Sequence changes in a nanobody designed against photoactive yellow protein

Target, bacterial photoactive yellow protein: MMSFVTAEIDSGLATLSREAADAADFGIVKVDDEGKIELYNKYEAELAGVTPAAAEGRNFFTEIAPCTNNKLFHGRFKSGVEADELDTEFNYTFTYKLRPTNVAIRLKRDKESKSNWVFVKKK

Starting nanobody (numbered sequentially, not by an antibody scheme): QLQLVESGGGLVQAGGSLRLSCTASGSTFYMGWFRQGPGKEREFVAYINSIDSGTYYADSVKGRFTISRDNAKNTLYLQMNSLKSEDTAVYYCAARDAKSSTNDIVWGKGTRVTVSS

Co-folded model of the target and the binder:
């Protein structure tokens, strides 16, 4: 299945600007290897009910989206970072705002910039 | 296991006020209130996030209801002012267990609010 992530964003992760991320109609979260948020776009902020300023600097898996702190989600991320190879898509249910929200997820590691990305599309 | 216990429901006349409380038995992530009126589906009322204490309200209660949390007491409050007959419902506390790795929302047993005209 073709990814919901646009080709421009997918091919330009090393140089993706905040402005470009905020123009997307899907969630874009950049994290370091430990899961600390470096960029949190407007789409994800509205979905989660937290501001980008409040989210950036916090851990995605243990603080912002703790429903992902398990072997299936966080564990896939950790394994991908360790292997320097991560590009996987799956469906998931977030509980942002205490409401079950079905989402499509893509986890991707950009090897050249060594950056990690969580992409989220509300279904 | 996280448990949520609501209190403060009762009978109140229209225009009156009530304050609901919900005490959590452990650490929580995001807390909120939902309600279910007669013959209706359960609906969102308000929540407070655990990140910056940002609050969010359903349009039907904005300006009349205030959600707050006392972290020292592990207690969530809902101050309900200017009550209307359509606010009649069973009110449920909801939270995410801060220690759980599942996607589950924990619910209280509910407290009944009846607004008489």
């Amino acid at each position: 299945m073709m990814s919901f992530v646009t080709a421009e964003i997918d091919s330009g992760l090393a140089t993706l600007s905040r402005e470009a991320a905020d123009a997307a109609d899907f969630g874009i979260v950049k994290v370091d290897d430990e899961g600390k948020i470096e960029l949190y776009n407007k789409y994800e902020a509205e979905l989660a009910g937290v501001t980008p300023a409040a989210a950036e600097g916090r851990n995605f898996f243990t603080e912002i989206a703790p429903c992902t702190n398990n072997k299936l989600f966080h564990g896939r991320f950790k394994s991908g970072v360790e292997a320097d190879e991560l590009d996987t898509e799956f469906n998931y249910t977030f509980t942002y705002k205490l409401r079950p929200t079905n989402v499509a997820i893509r986890l991707k590691r950009d090897k050249e910039s060594k950056s990690n990305w969580v992409f989220v599309k509300k279904k | 296991q996280l448990q949520l216990v609501e209190s403060g429901g009762g009978l109140v006349q229209a225009g009156g006020s009530l304050r609901l409380s919900c005490t959590a038995s452990g650490s929580t992530f995001y807390m909120g209130w939902f309600r279910q009126g007669p013959g209706k589906e359960r609906e969102f009322v308000a929540y407070i996030n655990s990140i910056d204490s940002g609050t969010y309200y359903a349009d039907s209660v904005k300006g009349r209801f205030t959600i707050s949390r006392d972290n020292a007491k592990n207690t969530l409050y809902l101050q309900m002012n200017s009550l209307k007959s359509e606010d009649t419902a069973v009110y449920y506390c909801a939270a995410r267990d801060a220690k759980s790795s599942t996607n589950d929302i924990v619910w209280g047993k509910g407290t009944r609010v009846t607004v008489s005209s």

Nothing here is measured in a lab: every structure and every outcome is a computed prediction.

1. The first trial combines R96H and S101G. Binder R96 rests on target C67 and hydrogen bonds to target T95, while the backbone of S101 bonds to target N70. If both changes were made, binding would probably improve, so the pair becomes the incumbent. H96 keeps the arginine's contacts and adds target P66, and G101 keeps the backbone bond. A compact ring or a more flexible loop could be helping, but the two effects cannot be separated here.

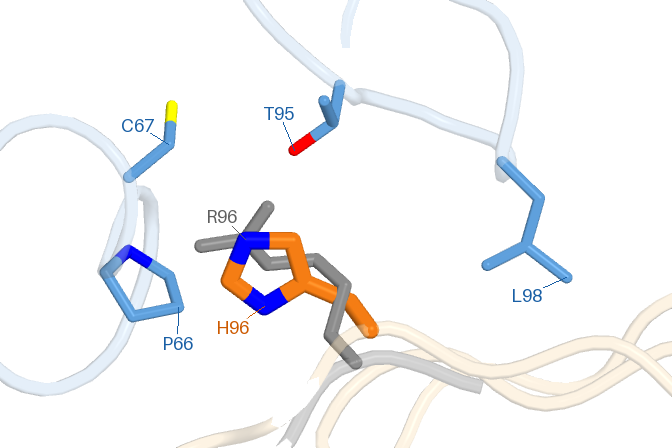
R96H beside target P66, C67, T95 and L98, with the old side chain gray, the new one orange and target residues blue. Only one of the repeated predictions is pictured each time, with dashes for its possible hydrogen bonds; a bond that most other predictions lack is treated as absent in the text.

2. Y30W replaces a tyrosine that lies against target Y96 and L98 and hydrogen bonds to the backbone of target A48. With this change the nanobody is predicted to bind better, and W30 stays. The indole contacts target I64 and L98. The tyrosine's hydrogen bond disappears, as do those from binder Y56 and H96, which suggests that a broad nonpolar surface is worth more here.

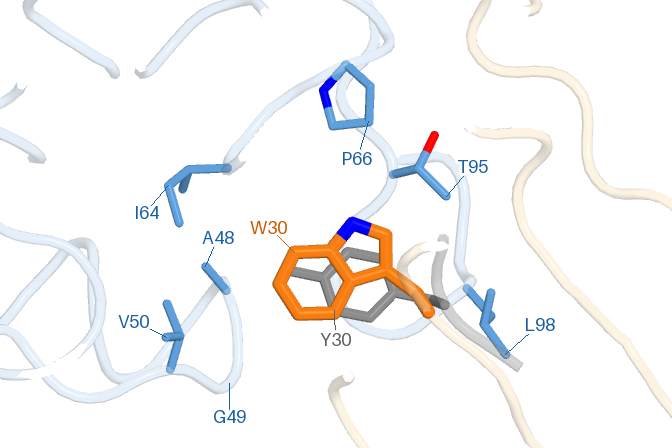
Y30W among target A48, G49, I64 and L98.

3. Y47A comes with T102S. Binder Y47 leans on target K97 and L98, whereas T102 only grazes target P66 and C67. There is reason to expect stronger binding, and both changes carry forward. Neither new residue makes much contact, but binder F29 gains target V50 and Y96, and W30 trades target I64 for G49. Removing bulk may let the neighboring aromatics settle differently, though neither change can be credited alone.

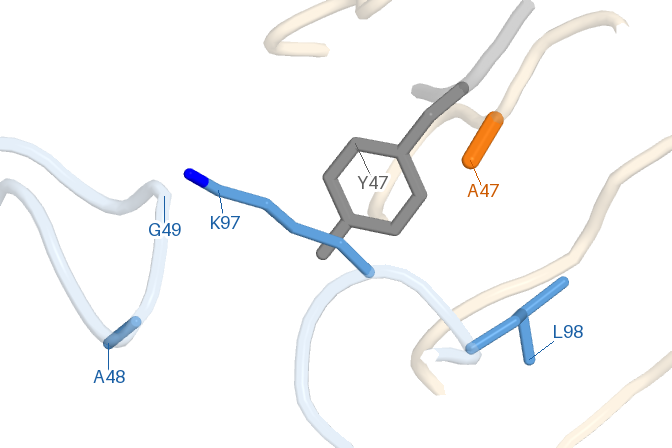
Y47A next to target K97 and L98.

4. Next are G32V and D52L. Binder G32 hardly reaches target L98, while D52 sits against target V50 and A54 and hydrogen bonds to the backbone of T51 between them. Binding would probably be severely compromised, so the incumbent stands. V32 now meets target K97 and L98, but L52 finds no stable contact, and binder F29 and W30 both lose target Y96. The cost could come from the missing polar anchor, from valine displacing its neighbors, or from both.

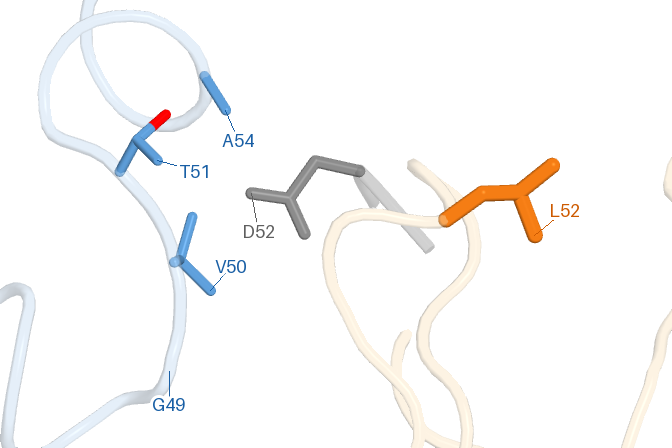
D52L by target V50, T51 and A54.

5. G101Y puts a large ring on the glycine whose backbone bonds to target N70. The variant is predicted to bind worse and is dropped. Y101 only brushes target N69 and N70, its backbone bond is gone, and binder Y56 loses a bond to the backbone of target G49. The ring seems to disturb the loop while adding little packing.

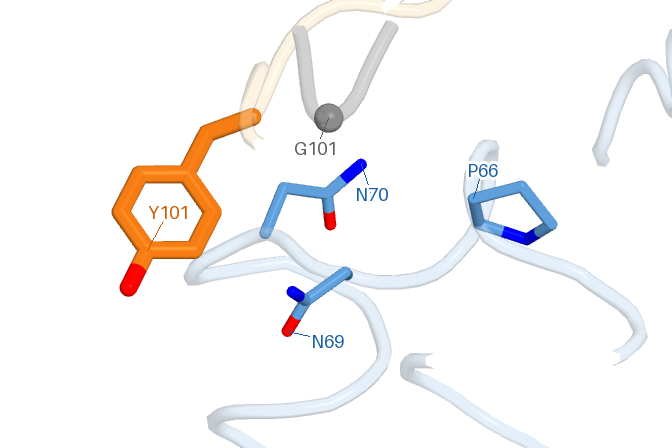
G101Y near target P66, N69 and N70.

6. H96Q changes a histidine that, in the incumbent, contacts target P66 and C67 and hydrogen bonds to target T95. Stronger binding is expected, and Q96 is kept. Glutamine retains only the hydrogen bond, and binder Y56 again loses its bond to target G49. The contacts do not explain the gain, although a flexible amide might meet the threonine with less strain.

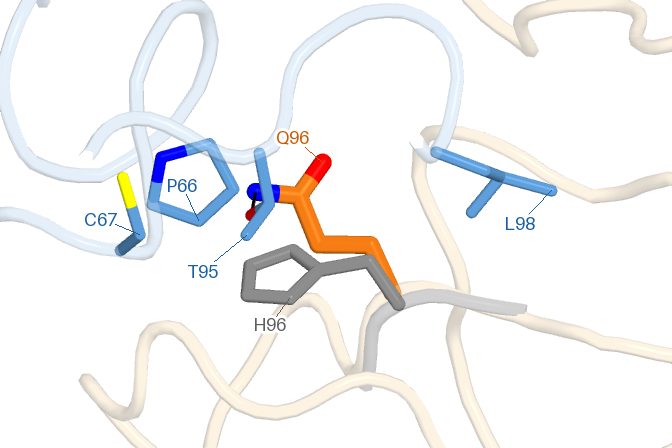
H96Q with target P66, C67 and T95.

7. A95W enlarges a binder alanine that is marginally in contact with target L98. If it were made, binding would probably suffer badly, so alanine remains. Tryptophan engages that leucine no better, binder I105 loses target P100, and binder A98 picks up target P66. The likely trouble is bulk that shifts the loop without filling any space at the interface.

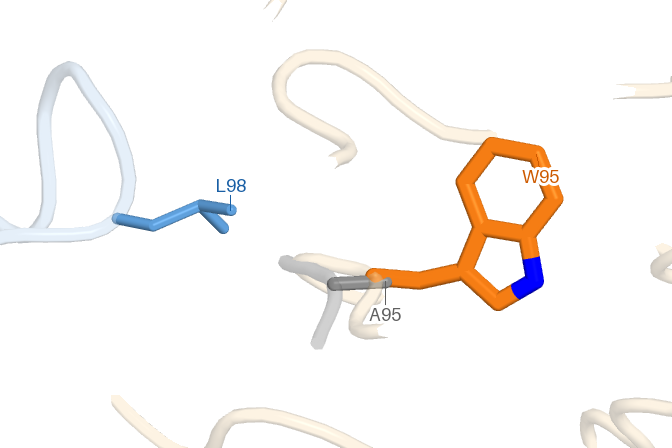
A95W and target L98.

8. F29L is paired with G101T. Binder F29 nestles among target V50, I64, P66 and Y96, and G101 supplies the backbone bond to target N70. The model has this variant binding worse, and neither change is kept. L29 holds only target P66, T101 swaps the bond for packing against target N69, and binder W30 loses target Y96. New hydrogen bonds from binder D52 and Y56 apparently do not compensate, and this trial alone cannot apportion the loss.

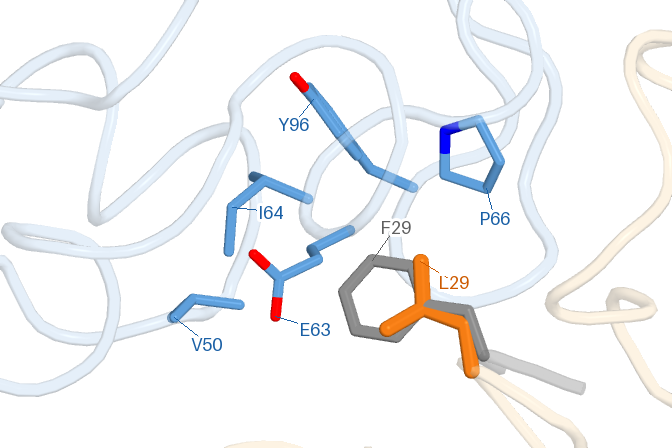
F29L amid target V50, I64, P66 and Y96.

9. G101T now comes alone, again replacing the glycine bonded to target N70. There is reason to expect much weaker binding, so the incumbent holds. The backbone bond survives, but binder F29 loses target V50 and I51 loses target A54. A branched side chain may restrict the loop and tilt the binder. Since the previous pair fares less badly, F29L may have been cushioning the loss.

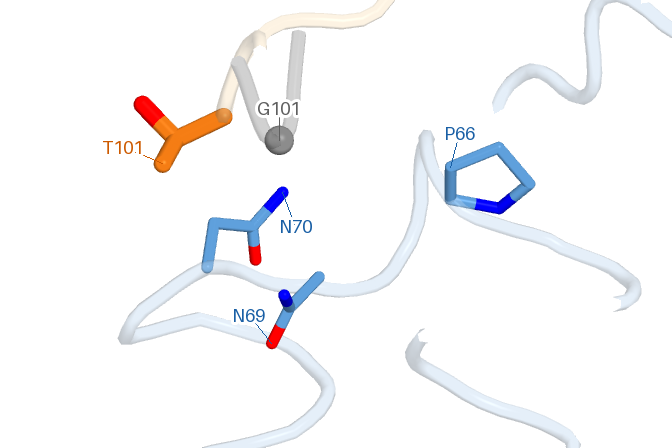
G101T beside target P66, N69 and N70.

10. F29M replaces the ring lying on target V50, I64, P66 and Y96. Binding would probably be improved, and M29 joins the incumbent. Methionine touches just target I64 and P66, while binder Q96 also gains contact with that proline. A pliable hydrophobic chain may fit this patch better than a rigid ring, even though it reaches fewer residues.

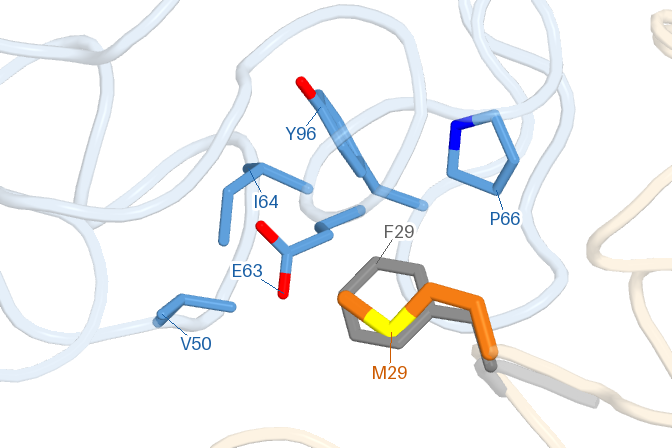
F29M facing target V50, I64, P66 and Y96.

11. A98M and N103L go in together. Binder A98 skims target T62 and P66, and N103 hydrogen bonds to the backbone of target T93. The nanobody is predicted to bind far worse, and both are discarded. M98 rests on target P66, and L103 on target C67 and Y92. Leucine's side chain cannot hydrogen bond to the target strand, which is a plausible cause, but methionine may contribute too.

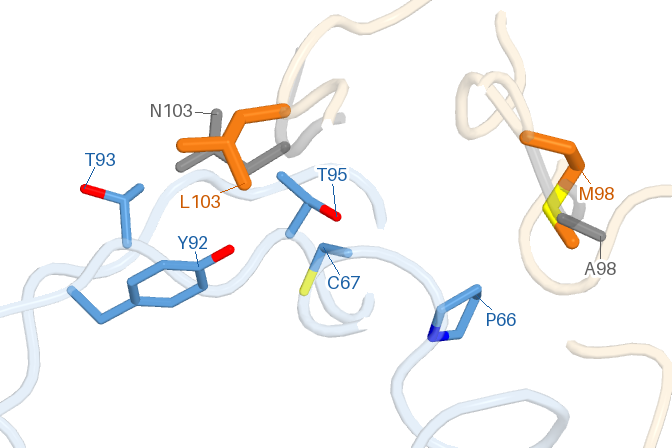
N103L and A98M with target P66, C67, Y92 and T93.

12. D52Y changes the aspartate that touches target V50 and A54 and bonds to the backbone of target T51. Much weaker binding is expected, so D52 stays. Tyrosine packs against target G49 and V50 and bonds to their backbones, but neighboring binder I51 loses target A54 and I64. As the leucine variant also hints, this site seems to suit a short polar side chain, and new bonds need not repay disturbed packing next door.

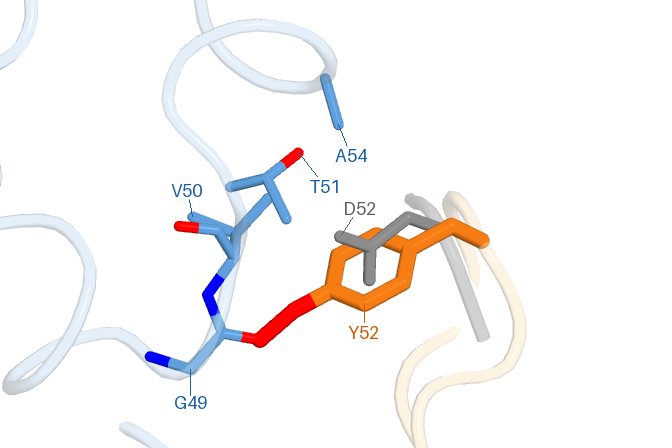
D52Y along target G49, V50, T51 and A54.

13. A47Y is combined with G101T. Binder A47 makes only glancing contact with target K97 and L98, and G101 has its bond to target N70. If these were made, binding would probably be greatly compromised, and the incumbent is unchanged. Y47 meets target K97, T101 touches target N70 without the bond, and binder D52 loses target V50 and T51. Threonine is heavily penalized alone in trial 9, so this says little about the tyrosine.

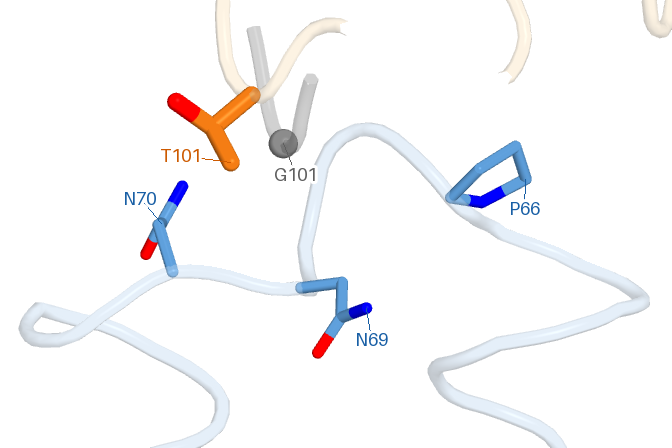
G101T shown against target P66, N69 and N70.

14. I51Y replaces an isoleucine seated among target V50, A54, R58 and I64. The prediction is far worse binding, so I51 is retained. Tyrosine keeps target R58 and I64 and bonds to the backbone of target E63, but gives up target V50 and A54. Binder D52 also loses target V50, while binder S100 and G101 form new hydrogen bonds. The ring is probably too long for the recess and shifts the interface.

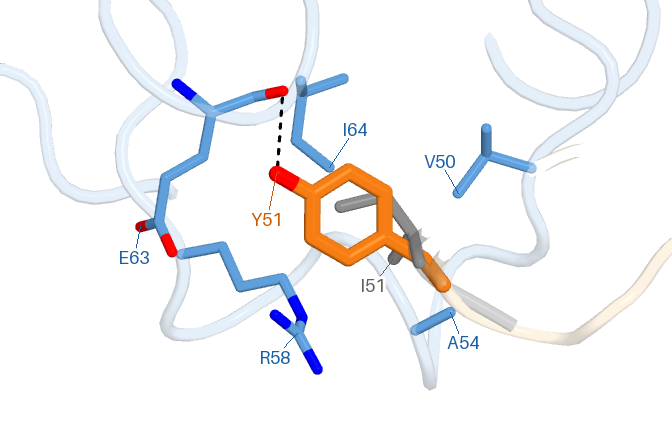
I51Y among target V50, A54, R58, E63 and I64.

15. W30F accompanies I51Q. Binder W30 covers target G49, Y96, K97 and L98, and I51 contacts target V50, A54, R58 and I64. There is reason to expect far weaker binding, and the pair is rejected. The variant cannot be placed reliably on the target, so there are no new contacts to read. Shrinking one hydrophobic anchor while making another polar may remove too much support.

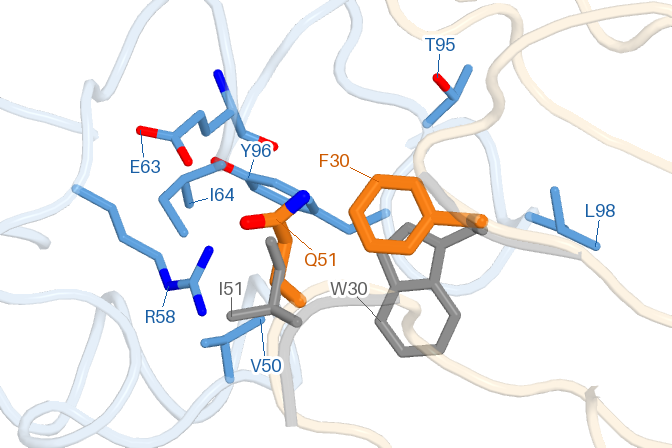
W30F and I51Q laid onto the incumbent's pose, with target V50, R58, I64, Y96 and L98.

16. G101A adds a methyl group to the glycine bonded to target N70. Binding would probably be compromised, so glycine stays. A101 loses the bond and scarcely meets that asparagine, although binder W30 gains a bond to the backbone of target A48. With alanine, threonine and tyrosine all disfavored, the loop probably needs a shape or a close approach that glycine allows best.

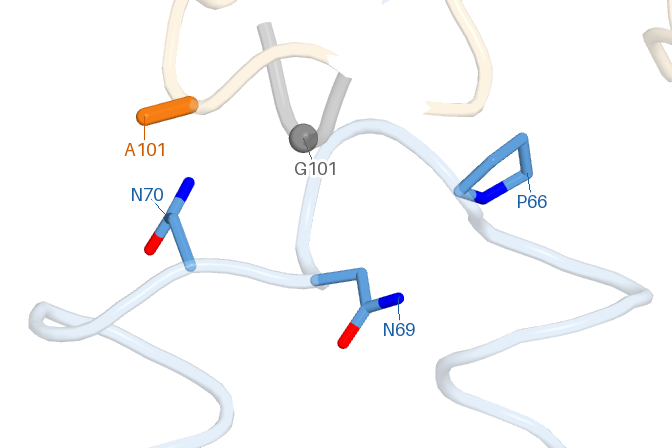
G101A near target P66, N69 and N70.

The best design is the incumbent from trial 10, which differs from the start by F29M, Y30W, Y47A, R96Q, S101G and T102S. It is predicted to bind far better than the starting nanobody, with a confidently modelled interface.

Final nanobody: QLQLVESGGGLVQAGGSLRLSCTASGSTMWMGWFRQGPGKEREFVAAINSIDSGTYYADSVKGRFTISRDNAKNTLYLQMNSLKSEDTAVYYCAAQDAKSGSNDIVWGKGTRVTVSS

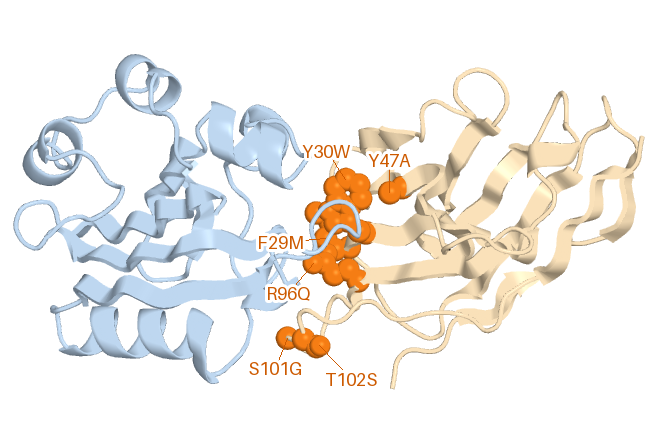
The final complex, with the target pale blue, the binder pale orange and side chains that differ from the start as orange spheres.

The predictions favor hydrophobic side chains sized to their sites. Tryptophan at binder position 30 covers target G49 and Y96 through L98, with binder F34 and I105 closing around the same leucine and Y56 lying on target G49 and K97. Flexible methionine at 29 suits target I64 and P66, and isoleucine at 51 fits among target V50, A54, R58 and I64.

Around these, they favor modestly sized polar residues: binder N49, D52 and N103 bond to the backbones of target G49, T51 and T93 respectively, and binder Q96 bonds to target T95. Position 101 does best as glycine, with its backbone bonded to target N70. Small residues at 47 and 102 are favored as a pair.

The predictions argue against a side chain at binder position 101 and against large aromatics at 51, 52 or 95. Leucine at 52 or 103 also looks unfavorable, though each appears only alongside another change. Extra contacts alone are a poor guide, since several variants add packing or hydrogen bonds and are still predicted to bind more weakly.